# Side-chain changes in a minibinder against an HMA domain-containing protein

The target was an HMA domain-containing protein from unclassified Elusimicrobiota.

Target sequence: MLGGMNLTALALFACLAAPVGAAPDVKDYAKLPPGRYSIEIQGMLSTICARAISAQWSTIPEVEKAAVDFDKGLAVVTIRIDKTLKVSVLRKALKQAERTANLGATYDLRDIHYLPYL

Starting binder sequence: SDEITEEMLAKFRGMSIRQQLDYLALRQGLDPEEIDEDDENSPAQQLFMRVMARMREVDRERAAREARRAA

Structure prediction before any mutation:
Amino acid sequence: MLGGMNLTALALFACLAAPVGAAPDVKDYAKLPPGRYSIEIQGMLSTICARAISAQWSTIPEVEKAAVDFDKGLAVVTIRIDKTLKVSVLRKALKQAERTANLGATYDLRDIHYLPYL
Amino acid sequence: SDEITEEMLAKFRGMSIRQQLDYLALRQGLDPEEIDEDDENSPAQQLFMRVMARMREVDRERAAREARRAA
Repeated sequence: MLGGMNLTALALFACLAAPVGAAPDVKDYAKLPPGRYSIEIQGMLSTICARAISAQWSTIPEVEKAAVDFDKGLAVVTIRIDKTLKVSVLRKALKQAERTANLGATYDLRDIHYLPYL
Repeated sequence: SDEITEEMLAKFRGMSIRQQLDYLALRQGLDPEEIDEDDENSPAQQLFMRVMARMREVDRERAAREARRAA
């Protein structure tokens, strides 16, 4: 497994080290099934940013709840049962939150992890 | 390629969503860098949805067992 077959691991490691804009983002085609997700957000300047993002993501029909923690740079997003949510939709709403907060910030959606059912 | 084992799920849980999709693409003989960015129905995405559904089922069953134990 570790031999020359593991190009993905090398690419993911390099992507984690990549500069902004070429970062190891989840691709826009990805669809997230129902559940809770931890999402890393770069670029928040204050709690105003966190509230703007939470508000915008909460307007998405597939999103049951979106809680954003400014200090950790993390959000927990809950996707409604029997719904799926495209990452592109999260990014589009993130762009709208930039306008709402109107602080000159640029937000970047980074790593997404599935959180176990509690 | 369509078998979802406990060993696979254990490895899968430790990955980010991007890592999970890349892993599944490689398992299906696909190059993750060559997957069309706009292909929301790729074989890797379809398998990802099945693996996640299985993971959710396992988690739900575990939570139910723990709730009965705590009662």

All structures and outcomes here were computed predictions, not measurements.

## Helix 3 and the binder's loops

The first mutant, D22→L + D59→I + R62→I, was predicted to weaken binding greatly. D22 in helix 2 had no lasting target contact, while D59 and R62 in helix 3 only grazed the area around target Y117. With all three charges replaced by hydrophobic groups, the binder could not be placed reliably. Such faint contacts did not explain so large a loss.

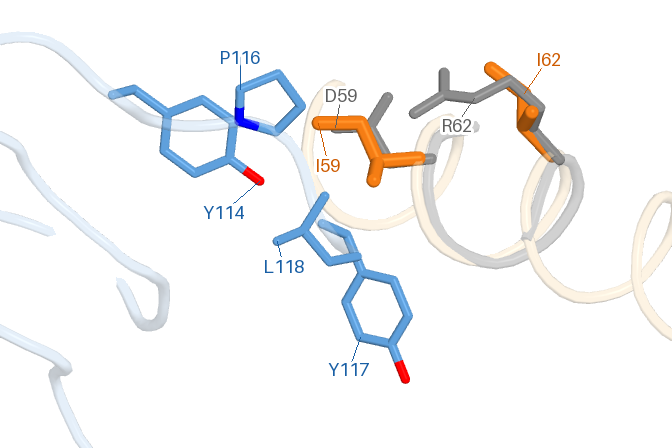
D59→I + R62→I overlaid on the earlier pose near target Y114, P116 and Y117, with old side chains gray, new ones orange and target residues blue. Only one of the repeated predictions is pictured each time, with dashes for its possible hydrogen bonds; the description keeps to bonds found in a majority of the models.

With Q45→W alone, predicted affinity was lower. This helix 3 glutamine had rested against target A30 and K31 and hydrogen-bonded to the K31 backbone. Tryptophan left the binding mode uncertain, perhaps because its rigid ring could not fit where a slender amide had approached the main chain.

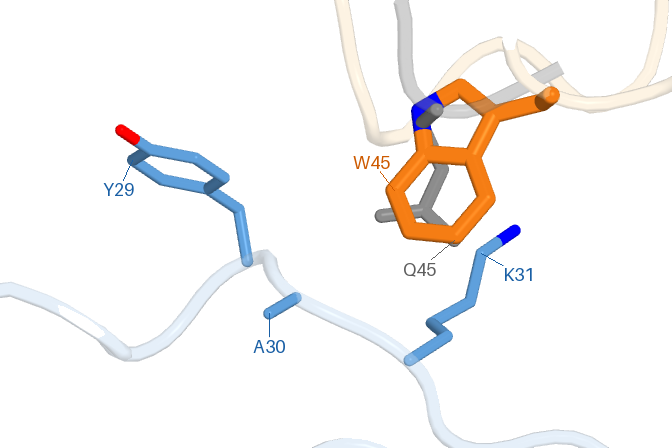
Q45→W beside target Y29, A30 and K31.

I35→V + M52→H improved the modelled interface and became the best design so far. The shorter loop residue V35 still touched target Y29, and H52 in helix 3 kept methionine's partners, target P33 and Y114. A flat imidazole may suit those two rings, although neither change was tested alone.

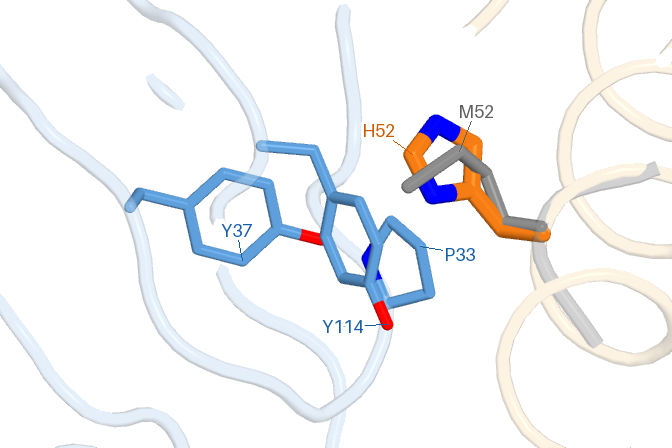
M52→H with target P33, Y37 and Y114.

Adding S16→N + E40→D left predicted affinity about the same, and neither loop change was kept. N16 retained serine's contact with target H113 and added a hydrogen bond to target D111. D40 stayed against target K31 and formed a salt bridge with target K86. Polar pairings like these may only repay the cost of displacing water.

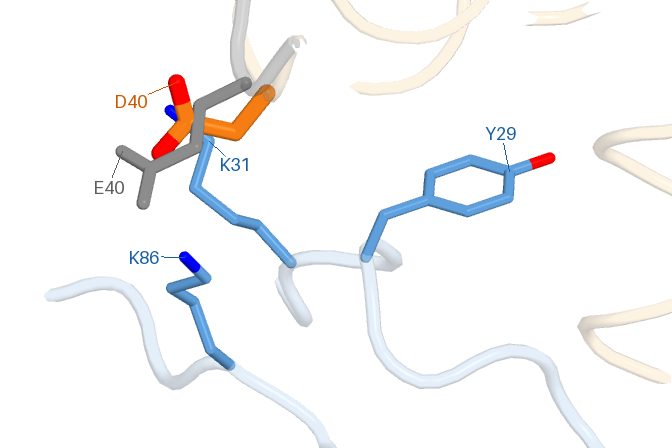
E40→D near target Y29, K31 and K86.

The modelled interface deteriorated sharply with E33→H + E37→L + D59→W. In the binder's loop, E33 had no regular partner and E37 lay against target Y29, while D59 met target Y117. No dependable pose emerged afterwards. Losing the acidic groups or adding tryptophan's bulk could have been responsible.

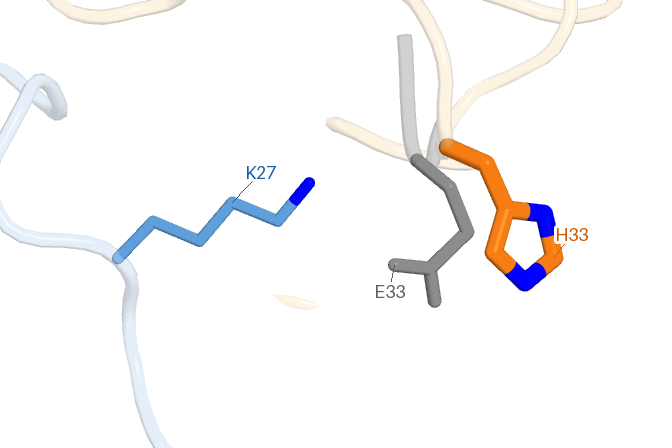
E33→H superimposed on the earlier pose, near target K27.

## Helices 1 and 2

R18→L + E40→D was predicted to be harmful. R18 in helix 2 had hydrogen-bonded to the backbone of target D25, though it sat near the like charge of target K27. Leucine touched target V26 and K27 but could not make that bond, while D40 formed a salt bridge with target K31. The lost hydrogen bond may have outweighed any relief from repulsion.

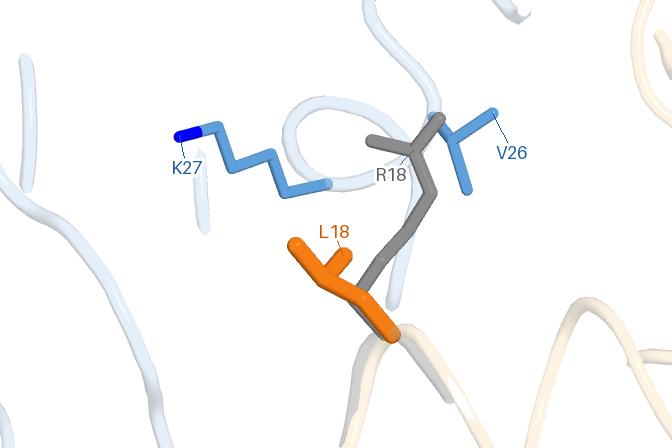
R18→L by target V26 and K27, with the old binder overlaid on the new pose.

Predicted affinity fell steeply for S16→I + I17→Y + R62→L. I17 in helix 2 had nestled among target L32, Y37 and I112, with a main-chain hydrogen bond to I112. S16 had touched target H113, and R62 had skimmed target Y117. The mutant had no convincing placement. Tyrosine plausibly overfilled isoleucine's hydrophobic site, but the other changes could have contributed.

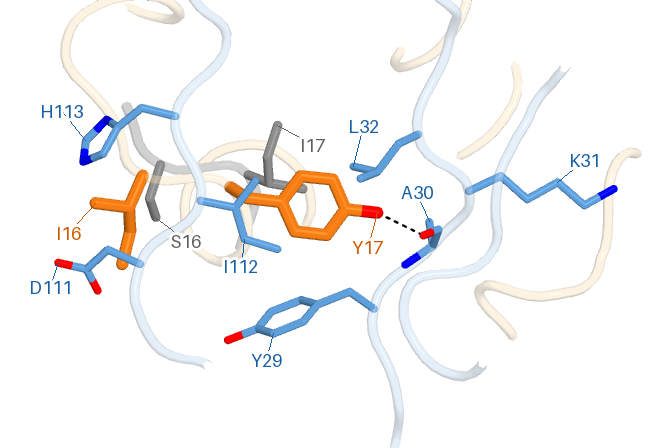
I17→Y + S16→I among target Y29, L32, I112 and H113.

R13→F was predicted to strengthen binding, and it joined V35 and H52 in the best design so far. The helix 1 arginine had made no consistent contact, whereas phenylalanine reached target Y114 and P116, whose rings offered a good surface for an aromatic group. Binder R56 and D59 also settled against Y114. The added packing apparently outweighed the loss of binder Q45's hydrogen bond to target K31.

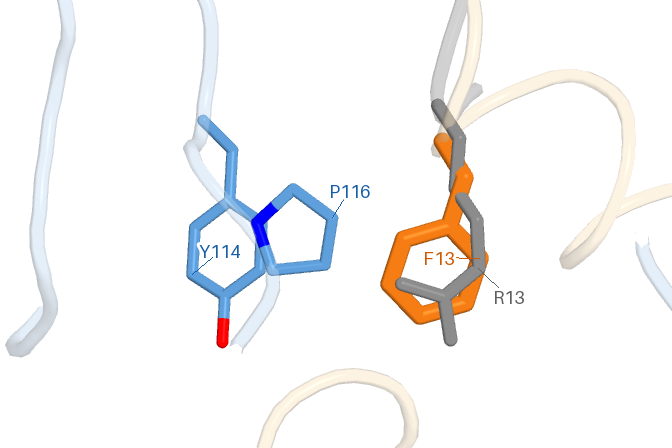
R13→F with target Y114 and P116, the old binder superimposed on the new pose.

## Around target Y29, P34 and Y117

L21→V + A63→N lowered predicted affinity. L21 in helix 2 had just brushed target A30, and valine met target Y29 instead. Position 63 in helix 3 stayed against target Y117. Binder R18 gained a hydrogen bond to the target D25 backbone, but binder D59 came away from target Y114, which may have cost more.

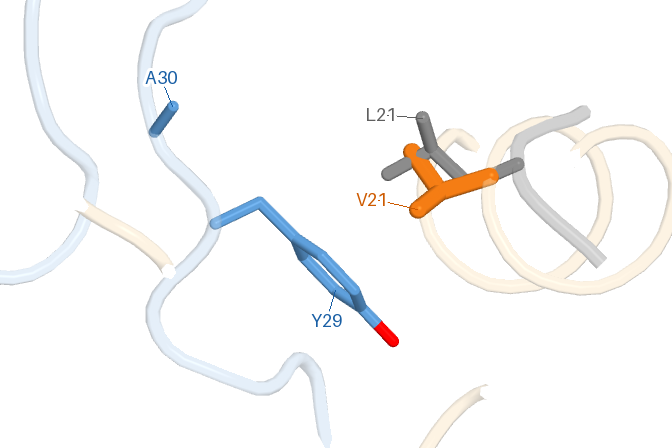
L21→V next to target Y29 and A30.

For L21→M + R56→E, predicted affinity was far lower. Methionine also traded target A30 for Y29. R56 in helix 3 had lain across target P34 and Y114, which glutamate scarcely reached, and the binder shifted. A shorter, negative side chain probably made a poor substitute for arginine on those rings.

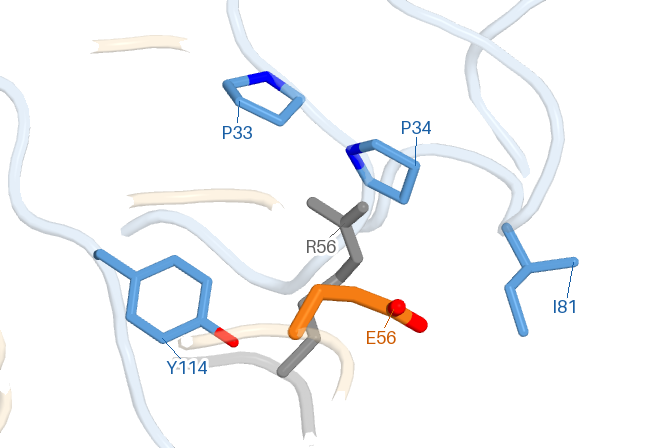
R56→E with target P33, P34 and Y114.

P32→S + E37→R + E66→D made the modelled interface deteriorate. Serine lost proline's faint contact with target K27, R37 barely reached target Y29 where glutamate had sat snugly, and position 66 remained unengaged. The binder moved, gaining contacts with the target's own F13 while helix 3 lost some with target P34 and Y114. Altering the loop's stiffness or charge may have caused the shift.

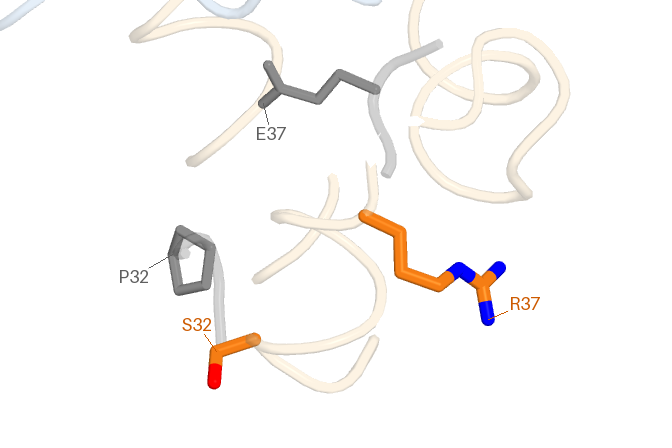
E37→R + P32→S, with the old binder laid over the new pose and no target residue near enough to show.

T5→S + A63→Q + A64→E was predicted to be harmless but brought no gain, so it was not carried forward. Positions 5 and 64 had no stable target contact before or after. Glutamine leaned on target Y117 as alanine had, suggesting room for a larger neutral residue at 63.

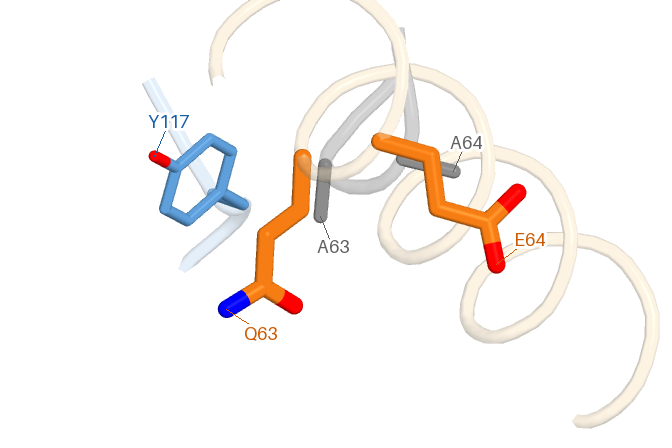
A63→Q + A64→E near target Y117.

L21→V + E33→N + A63→D was predicted to be very harmful. V21 again met target Y29, and N33 kept only a glancing contact with target K27. D63 sat loosely by target Y117 and L118, and binder D59 lost a hydrogen bond to the Y117 backbone. A carboxylate may have been unwelcome beside those largely nonpolar side chains, one helical turn from the negative D59.

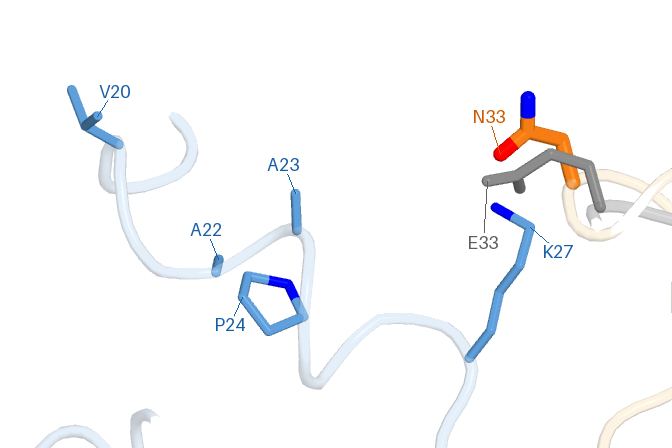
E33→N with target A22, P24 and K27.

On its own, R56→Q was predicted to weaken binding severely. Glutamine still touched target Y114, but exchanged packing against target P34 for a hydrogen bond to its backbone. Binder D59 also lost its packing against Y114. Together with the glutamate mutant, this suggested that position 56 needed arginine's reach, its positive charge, or both.

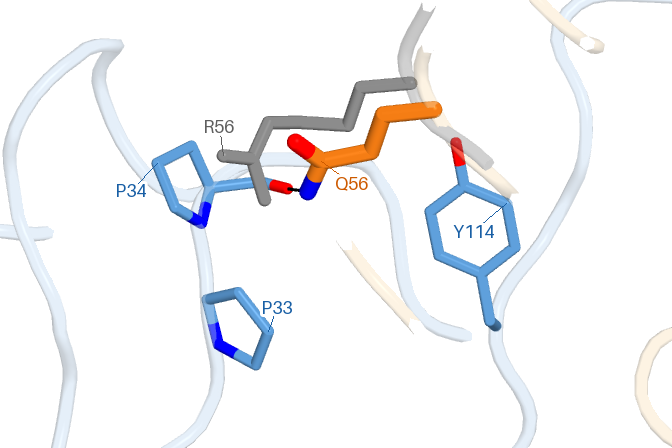
R56→Q beside target P33, P34 and Y114.

## Along the target loop from K27 to P33

With R18→Q + V35→Q + F48→D, the modelled interface deteriorated drastically. R18 and V35 had only been brushing target K27, whereas F48 in helix 3 covered target P33. No reliable complex was obtained. The likeliest cause, though not an isolated one, was replacing an aromatic face with a charge that is costly to bury against proline.

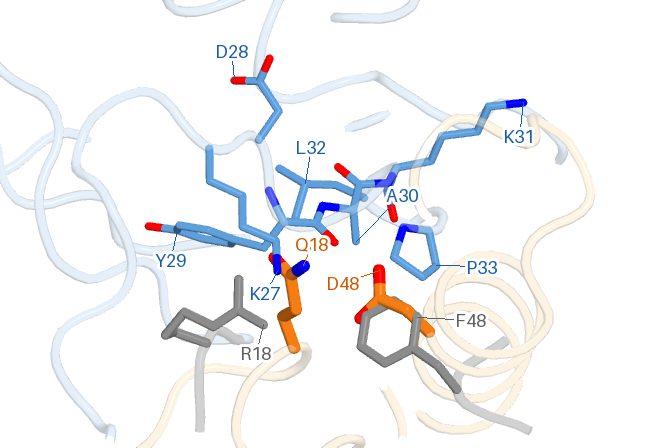
R18→Q + F48→D placed on the earlier pose, along target K27 to P33.

Predicted affinity was higher with L21→V + E40→D + A63→N, which became the best design so far. V21 engaged target Y29 in place of A30, and N63 left target Y117. D40 kept the salt bridge to target K31 without glutamate's packing. Nearby, binder E37 moved from target Y29 to D28 and A30, forming a main-chain hydrogen bond with D28.

Because L21→V + A63→N had been predicted harmful in the same background, E40→D made the difference here, possibly by letting the loop settle closer. The benefit seemed to depend on context, since earlier mutants containing D40 had shown no gain.

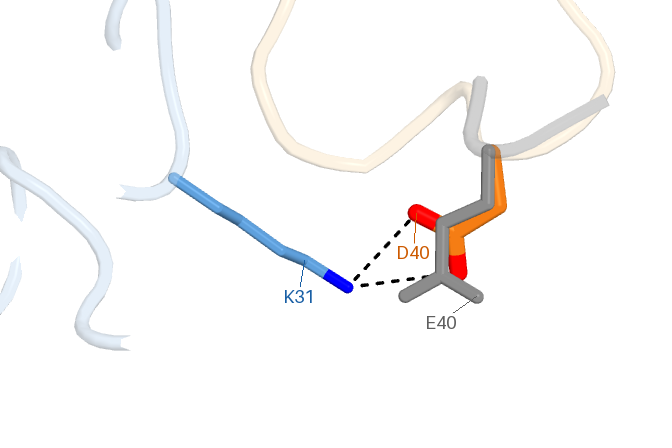
E40→D and target K31.

## The whole interface

The best design overall carried R13→F + L21→V + I35→V + E40→D + M52→H + A63→N. Its interface was modelled with confidence, and its predicted affinity was far higher than the starting binder's.

Final sequence: SDEITEEMLAKFFGMSIRQQVDYLALRQGLDPEEVDEDDDNSPAQQLFMRVHARMREVDRERNAREARRAA

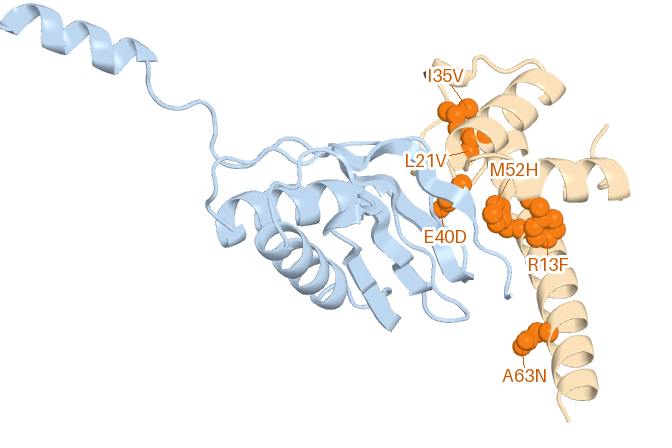
The final complex, with the target pale blue, the binder pale orange and side chains that differ from the start as orange spheres.

The predictions favored covering the target's proline and tyrosine rings with aromatic or long side chains. Binder F13 lay on target Y114 and P116, binder F48, M49 and H52 gathered around target P33, and binder H52, M55, R56 and D59 met target Y114. Single changes gave the clearest support to phenylalanine at 13 and arginine at 56.

They also favored an aliphatic anchor at binder position 17, against target L32, Y37 and I112, and glutamine at 45 to hydrogen-bond with the target backbone. An acidic loop completed the interface: binder E37 paired with the target D28 backbone, D38 with target K27 and K86, and D40 with target K31.

The changes to avoid, by these predictions, were tryptophan at 45 and shorter polar residues at 56. With less certainty, since they came only in combinations, the same went for tyrosine at 17, aspartate at 48 or 63, hydrophobic residues at 59, and loss of the glutamate at 37.